User: This site poses a mixed problem. Greasy and aromatic side chains need covering, yet they sit beside loops whose exposed backbone wants hydrogen-bonding partners. The target is an ExbD/TolR family protein from Burkholderiales, and the binder is a small helical protein.

Target sequence: PKANGAPTQTPKQPLRLGLDAEGTLYLGDERITAEELATRAAAAAKTDPTTEVQLRADVKVPYGRVAELIGQLQAAGLSRIGFITSTAAPSR
Starting binder sequence: SREIEEKYFDKIVEALKKGKAVEAMEEFIKELSGGRPVREEQMEFFKHLQRNADREFAEYAKKVKDPEALEREAEDMVKTGMNIAKLVVAN

Predicted complex (target, then binder):
């Protein structure tokens, strides 16, 4: 809905990541690239290395895709990662 | 958690080769948690992911017959799964 503004990722809010069955990566409701994630994760870690990441991953997500994403987050300095299984595409 | 990882590593590698990593990883994560309950949503995520690992290793083994390559792949996947389990327990 147009009345629901895009989520804003601030230093004291968790990074809401989505990973669908095809391996497509989302930050909040917006599709992002791996390069954009690296930039956003590094910035969050610089501001607050205890920033929580909430990863919503489709039940069918490939194992290697999840492993890649976790490695990228940890390399950027984020290690507080909560996991949620999803059977639906990330909300917009 | 290094000692617990060393205790379970070979067992989980052998289980993955038989398509049974889910149960072995569940035993590992429960001991790793030290008796603290793992949040149900995170345990469900971890178990679904390990089912995917079982499926994907089986697919790999259909294509790759070199025993050393199969062993290395299984070991790599188990190391990855153990690292994820540590994050699950920590959060």
């Amino acid at each position: 809905p147009k009345a629901n503004g895009a989520p804003t990722q601030t230093p004291k809010q968790p990074l809401r990541l989505g990973l669908d069955a095809e391996g497509t990566l989302y930050l909040g409701d917006e599709r992002i690239t791996a390069e954009e994630l690296a930039t956003r994760a590094a910035a969050a870690a610089k501001t607050d290395p205890t920033t929580e990441v909430q990863l919503r991953a489709d039940v069918k997500v490939p194992y290697g895709r999840v492993a890649e994403l976790i490695g990228q987050l940890q390399a950027a300095g984020l290690s507080r990662i909560g996991f949620i299984t999803s059977t639906a595409a990330p909300s917009r | 958690s290094r000692e617990i990882e060393e205790k379970y590593f070979d067992k989980i590698v052998e289980a993955l080769k038989k398509g049974k990593a889910v149960e072995a990883m569940e035993e590992f994560i429960k001991e790793l948690s030290g008796g603290r309950p793992v949040r149900e949503e995170q345990m469900e995520f971890f178990k679904h992911l390990q089912r995917n690992a079982d499926r994907e290793f089986a697919e790999y083994a259909k294509k790759v017959k070199d025993p050393e390559a199969l062993e290395r792949e299984a070991e790599d996947m188990v190391k990855t799964g153990m690292n994820i389990a540590k994050l699950v327990v920590a959060n």

Where do the two meet?

Reply: First, a caution: the structures and the binding effects here are all computed, and none has been measured in a laboratory. In the starting model, the binder uses its third and fourth helices and its last residue. The target offers Y63, V66, A67 and I70 on a helix, I81 and F83 on a strand, and loop backbone around V59 to P62. Binder residues L49, A53 and T80 lie against the target's Y63, while F45 and V88 cover its F83. Binder N52 and E56 hydrogen-bond to the target's loop and Y63 backbone.

User: Take the first mutant, R55E+E56D, in helix 3. Binder R55 has no lasting contact, while E56 touches the target's P62 and Y63 and hydrogen-bonds to the Y63 backbone. What happens?

Reply: The mutant is predicted to destabilize the complex strongly, so the working design stays as it was. D56 keeps the hydrogen bond to the target's Y63 backbone but loses the side-chain contacts with P62 and Y63. E55 touches nothing steadily, and binder H48 loses T85. Reversing the charge at 55 may be part of the cost, but the two substitutions are not separated here.

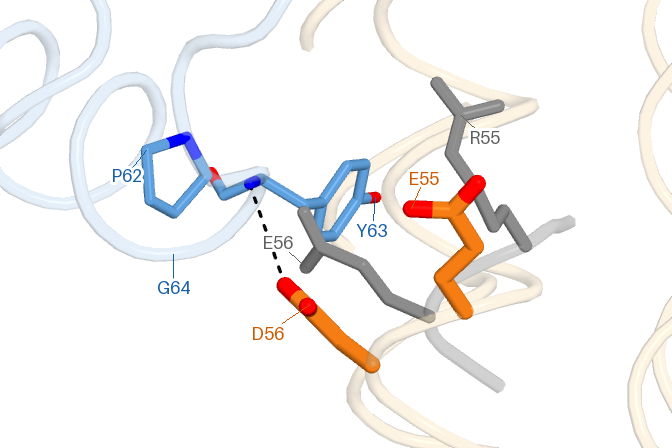
R55E and E56D near the target's P62, Y63 and G64, with old side chains gray, new ones orange and target residues blue. Each close-up shows one of several predicted models, with close polar atoms joined by dashes; the text counts only contacts that most of the models share.

User: Next, Q42M in helix 3. Binder Q42 hydrogen-bonds to the backbone of the target's F83. Does a greasy side chain suit that spot?

Reply: Predicted affinity decreases, and Q42 stays. M42 does rest against the target's F83, but the hydrogen bond is gone. The likely reason is that this position prefers a polar side chain to a greasy one, even beside an aromatic ring.

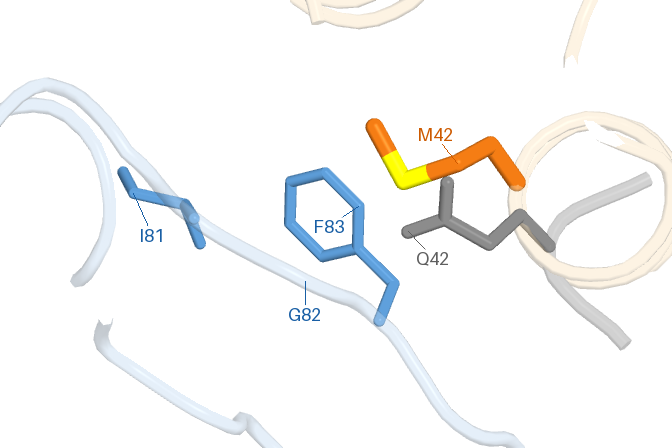
Q42M near the target's I81, G82 and F83.

User: Now L49V+N91V. Binder L49, in helix 3, covers the target's Y63 and V66. N91, at the binder's end, touches R80 and I81 and hydrogen-bonds to the I81 backbone.

Reply: This mutant is inferior by the score and is dropped. V49 still reaches the target's Y63 but not V66, and V91 has only a faint contact with I81. V is smaller than L and cannot replace N's side-chain hydrogen bond, so either substitution could be costly; the pair does not say which matters more.

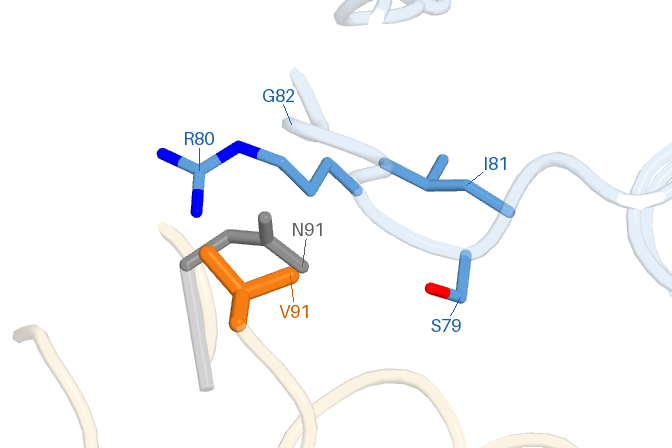
N91V near the target's S79, R80, I81 and G82.

User: What about H48N, also in helix 3? Binder H48 lies against the target's V59 and T85.

Reply: It is a better predicted binder, and H48N joins the working design. N48 gives up T85 but keeps V59 and adds a hydrogen bond to the V59 backbone. A compact polar side chain probably suits this exposed loop better than the larger ring.

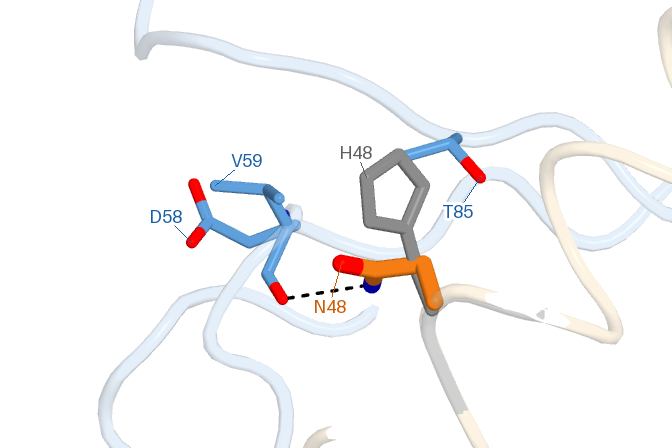
H48N near the target's D58, V59 and T85.

User: On that background comes D54N+T80S. Binder D54, in helix 3, has no steady contact; T80, in helix 4, rests against the target's Y63 and A67.

Reply: The mutant is expected to enhance affinity, and both substitutions are carried forward. The contacts alone would not have foretold it: S80 touches Y63 and A67 only lightly, and N54 still contacts nothing steadily. Elsewhere, binder N83 gains a hydrogen bond to the target's Q74. The credit cannot be divided between the two.

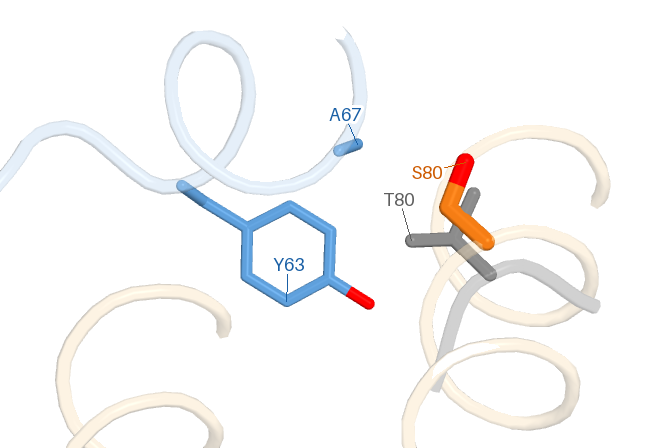
T80S near the target's Y63 and A67.

User: Then E44N+A53I, both in helix 3. Binder E44 grazes the target's T85, and A53 sits against Y63.

Reply: Predicted affinity drops sharply, so both original residues remain. N44 still grazes T85, I53 still meets Y63, and binder S80 even gains contact with Y63. More contact is evidently not enough. The added bulk at 53 may be poorly accommodated, though E44N came with it and could share the blame.

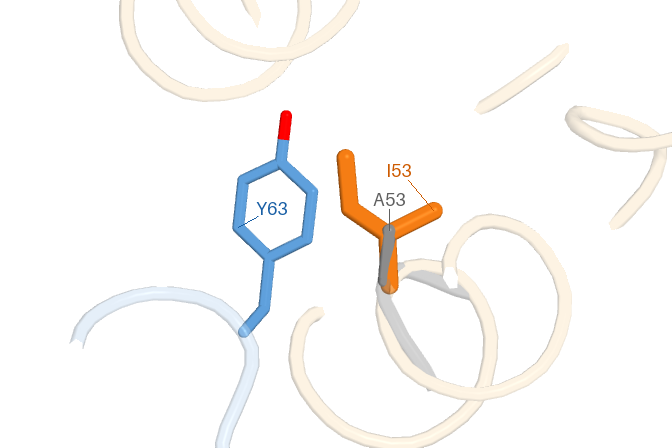
A53I near the target's Y63.

User: I84M is in helix 4, where binder I84 covers the target's I70. Does a longer, more flexible greasy side chain change much?

Reply: Hardly at all: the mutant is level with the working design by the score, and I84 is kept. M84 spreads over the target's Y63, V66, A67 and I70, a wider reach with no predicted gain. Both side chains are greasy, which probably explains why the swap is tolerated.

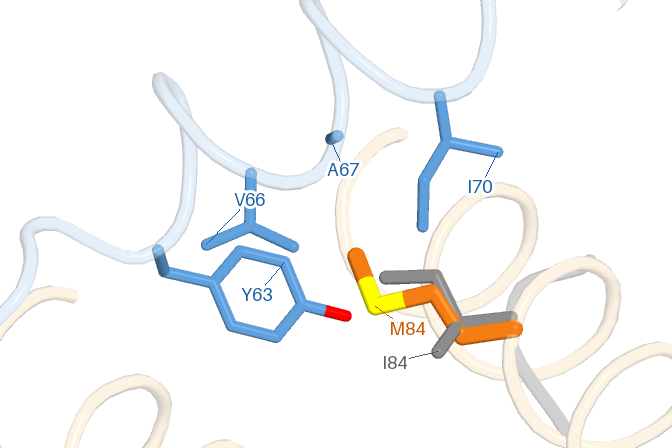
I84M near the target's Y63, V66, A67 and I70.

User: Q42M returns, now as Q42M+V88N. In the working design, binder Q42 both touches the target's F83 and hydrogen-bonds to its backbone. V88, in helix 4, also lies against F83.

Reply: The complex is predicted to be greatly destabilized, and the mutant is set aside. M42 and N88 both still touch F83, but the hydrogen bond from position 42 is lost, as is binder N91's side-chain packing against I81. I84 gains A67. Q42M was unfavorable by itself in the starting design; putting a polar N against an aromatic ring may add to the harm, but V88N is never tested alone.

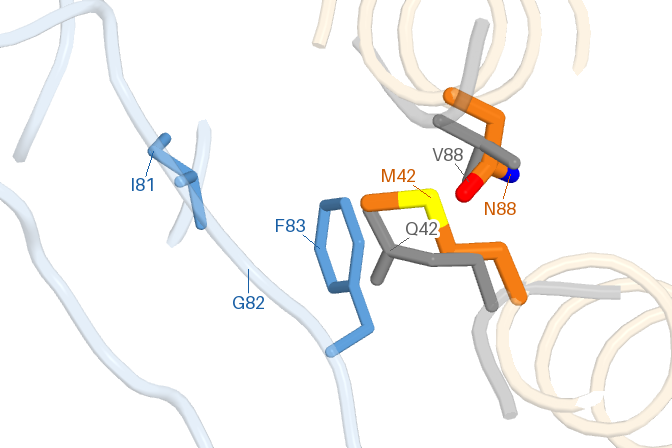
Q42M and V88N near the target's I81, G82 and F83.

User: How about N83H in helix 4? Binder N83 hydrogen-bonds to the target's Q74.

Reply: It is a poorer predicted binder, so N83 stays. H83 keeps that hydrogen bond, and there are even gains nearby: binder I84 reaches the target's A67 and L87 reaches Q74. The listed contacts do not explain the loss.

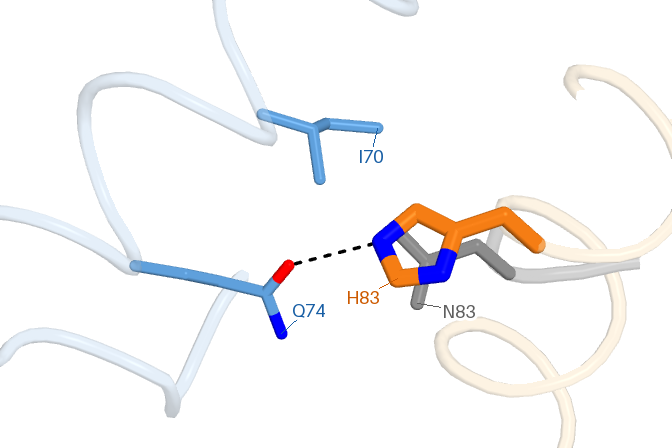
N83H near the target's I70 and Q74.

User: A53F+E56W puts two large aromatics on helix 3. Binder A53 rests on the target's Y63; E56 touches P62 and Y63 and hydrogen-bonds to the Y63 backbone.

Reply: This one is far inferior by the score and is not kept. The model cannot place the mutant reliably against the target, so no new contacts can be trusted. Two bulky side chains replacing a small one and an acid probably do not fit here, though their separate effects are unknown.

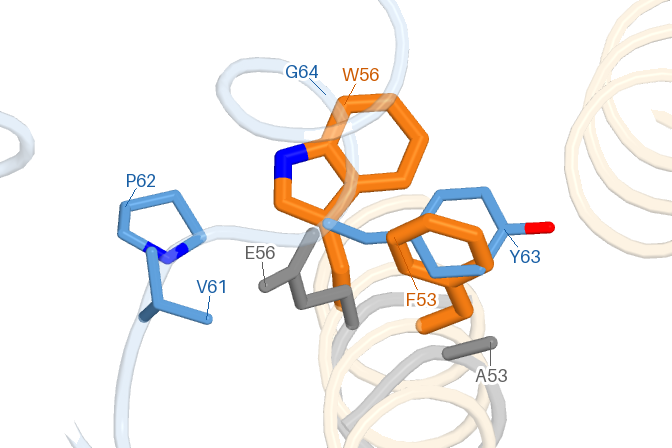
A53F and E56W near the target's V61, P62, Y63 and G64, with the mutant laid onto the earlier design's pose.

User: Next is F45H+N52Q, again in helix 3. Binder F45 covers the target's F83, and N52 hydrogen-bonds to the backbone of V59 and V61.

Reply: Affinity is expected to fall steeply, and the working design is unchanged. Q52 retains both hydrogen bonds. H45 contacts F83 and I84 and hydrogen-bonds to T85, through both its backbone and its side chain. But binder N48 swaps its V59 contacts for a hydrogen bond to T85, and Q42 no longer rests on F83. Losing N48's hold on the V59 loop may outweigh the gains; which substitution causes it is unclear.

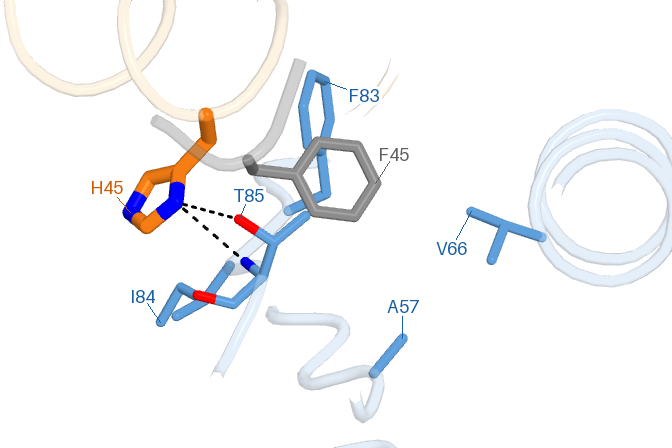
F45H near the target's A57, V66, F83, I84 and T85.

User: N52F then changes that position alone. The same two hydrogen bonds to the target's V59 and V61 backbone are at stake.

Reply: The substitution is predicted to destabilize the complex severely, and N52 remains. The model gives no dependable placement for the mutant. F is large and has no polar side-chain group to replace those hydrogen bonds, which is a likely reason for the loss.

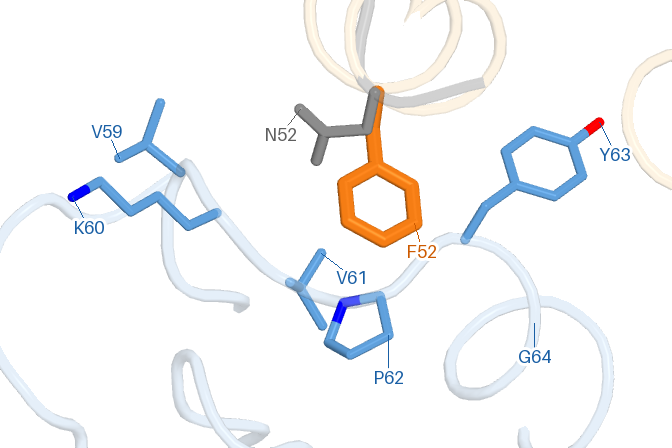
N52F near the target's V59, K60, V61, P62, Y63 and G64, with the mutant laid onto the earlier design's pose.

User: Consider F45V+N91L. Binder F45 covers the target's F83. N91 now hydrogen-bonds to the backbone of S79 and I81 and touches R80 and I81.

Reply: By the score it is much inferior, and neither substitution is adopted. V45 touches F83 and T85, while L91 touches I81 and G82 without the hydrogen bonds. Binder E41, L49 and S80 pick up contacts with T85, F83 and Y63 respectively, but L87 loses F83. The missing hydrogen bonds at 91 are a plausible cause; the share due to F45V cannot be read from this pair.

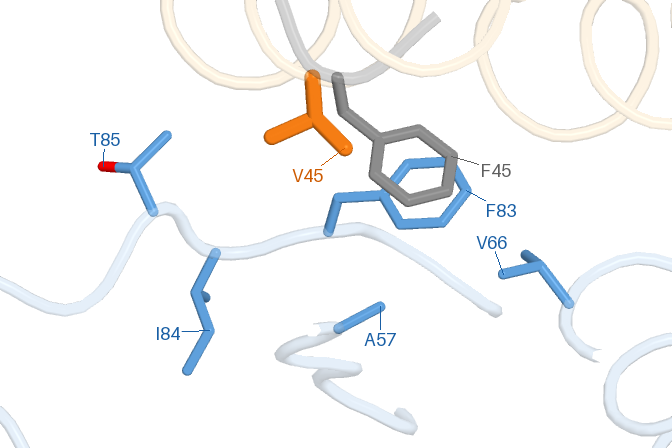
F45V near the target's A57, V66, F83, I84 and T85.

User: Back to position 42, with Q42L alone. Binder Q42 touches the target's F83 and hydrogen-bonds to its backbone.

Reply: Predicted affinity decreases by a wide margin, so Q42 is retained. L42 still covers F83 but makes no hydrogen bond. Binder L87 gains I81 as N91 loses its packing there. As with M42, a greasy side chain seems unsuited to this position.

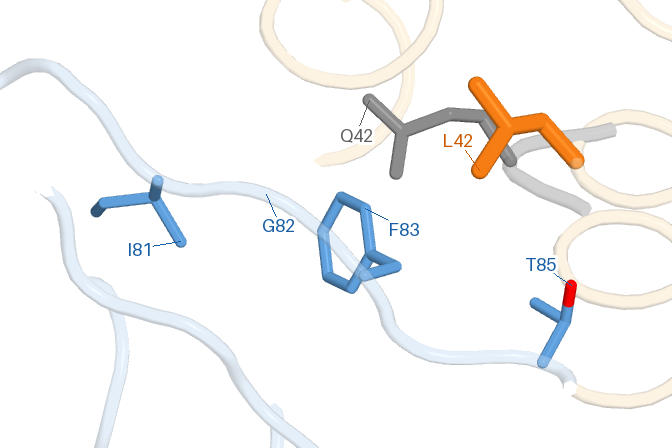
Q42L near the target's I81, G82, F83 and T85.

User: And N91L alone? Binder N91 has the same hydrogen bonds to the target's S79 and I81 backbone, plus contact with R80 and I81.

Reply: It is a far poorer predicted binder, and N91 stays. L91 touches only I81, although binder S80 gains Y63 and I84 gains A67. With nothing else changed, the loss belongs to this substitution. The likely reason is that L cannot replace N's hydrogen bonds to the strand and loop backbone.

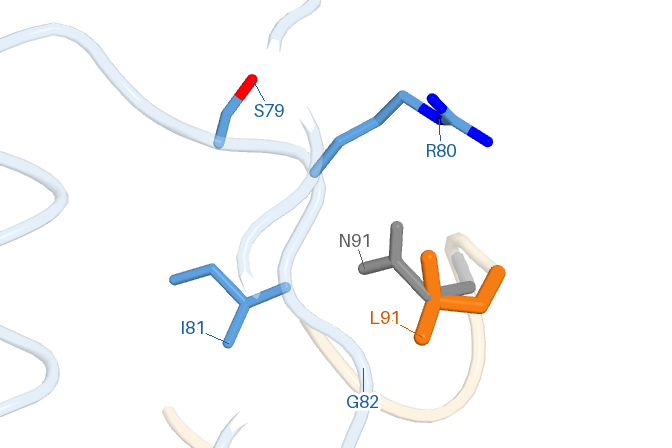
N91L near the target's S79, R80, I81 and G82.

User: E41D+E56V is next, both in helix 3. Binder E41 makes only slight contact with the target's F83; E56 contacts P62 and Y63 and hydrogen-bonds to the Y63 backbone.

Reply: The mutant is expected to reduce affinity greatly and is discarded. Neither new side chain can be placed with confidence. V has no polar group to keep the hydrogen bond at 56, a likely problem, but E41D is a second change and its part is unknown.

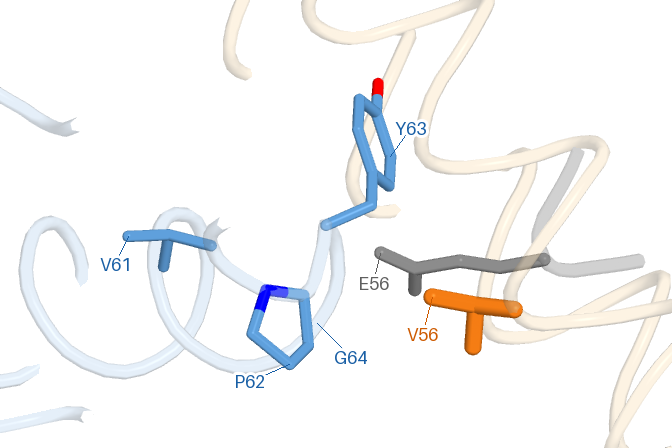
E56V near the target's V61, P62, Y63 and G64.

User: What if position 41 alone becomes aromatic, as E41Y? Binder E41 still only brushes the target's F83.

Reply: Predicted affinity is essentially unchanged, so E41 is kept. Y41 settles against the target's I84, while binder Q42 loses its packing on F83. One contact gained and another lost may roughly cancel.

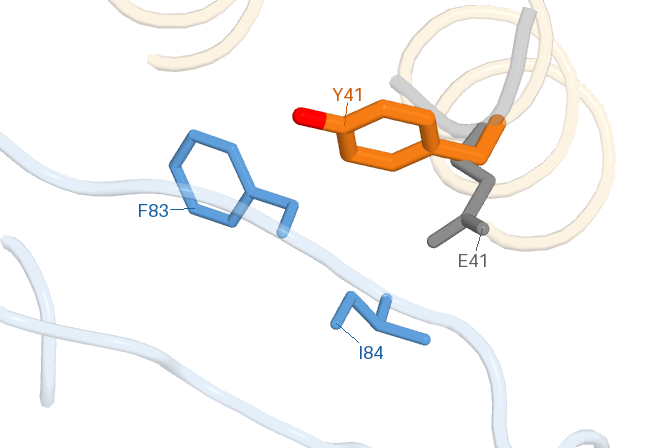
E41Y near the target's F83 and I84.

User: Now Q42S+E56D. Binder Q42 touches the target's F83 and hydrogen-bonds to its backbone; E56 touches P62 and Y63 and hydrogen-bonds to the Y63 backbone.

Reply: This mutant is superior by the score, and both substitutions enter the working design. S42 still touches F83, though without the hydrogen bond, so that bond is not indispensable. D56 keeps its own bond to the Y63 backbone. Binder E41 now contacts the target's I84 and hydrogen-bonds to T85, while L87 loses I70. S and D keep the polar or acidic character of the residues they replace, which probably helps, but the gain belongs to the pair.

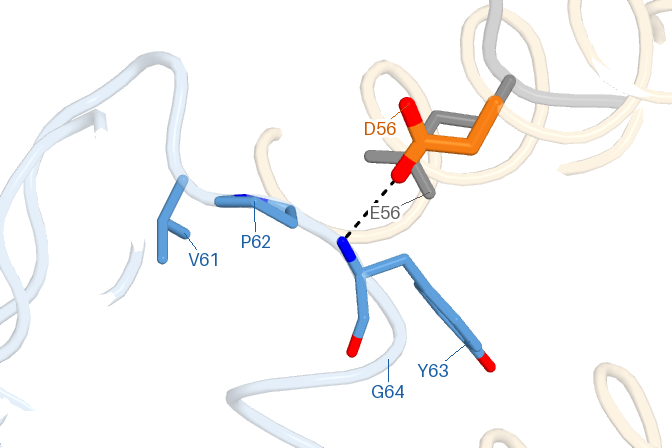
E56D near the target's V61, P62, Y63 and G64.

User: So which design is best overall, and how does it compare with the start?

Reply: This last mutant is. It carries Q42S, H48N, D54N, E56D and T80S, and it is predicted to bind far better than the starting design.

Final binder sequence: SREIEEKYFDKIVEALKKGKAVEAMEEFIKELSGGRPVREESMEFFKNLQRNANRDFAEYAKKVKDPEALEREAEDMVKSGMNIAKLVVAN

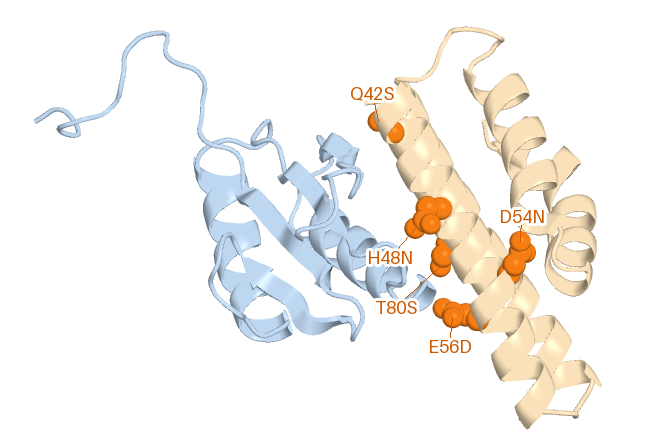
The whole final complex, target pale blue and binder pale orange, with side chains that differ from the start as orange spheres.

User: What does this target want from a binder, then?

Reply: The predictions favor polar side chains facing the loops and greasy ones facing the hydrophobic patch.

The clearest lessons come from substitutions tested alone. Binder position 91 favors N, which hydrogen-bonds to the target's S79 and I81 backbone; L is much worse. Position 52 favors N for the V59 and V61 backbone, and F is much worse. Position 48 favors N over H beside V59. Position 42 disfavors M and L even though both touch F83; S does well there, but only as part of a pair. Position 83 favors N over H, for reasons the contacts leave open.

Other lessons are more tentative. At 56, an acid looks right for the Y63 backbone, since the W and V mutants both fail, each with a partner. D appears in both a failed pair and a successful one, so R55E is a suspect in the failure. Keeping R55 seems prudent: in the final model it hydrogen-bonds to the K60 and V61 backbone. Position 53 probably needs a small residue against Y63, as both larger replacements fare badly in pairs. The gain with N54 and S80 is also shared.

For the greasy patch, the final model keeps F45 on F83 and its neighbors, L49 on Y63 and V66, and L87 and V88 on F83. Replacements at 45, 49 and 88 appear only in losing pairs, so those needs are not proven. Position 84 accepts I or M, and 41 tolerated E or Y before the last change gave E41 its T85 contacts.

Above all, avoid trading a backbone hydrogen bond for grease at 52 or 91, avoid bulk near Y63 at 53, and don't judge a substitution by its number of contacts: several mutants gain contacts and still score worse.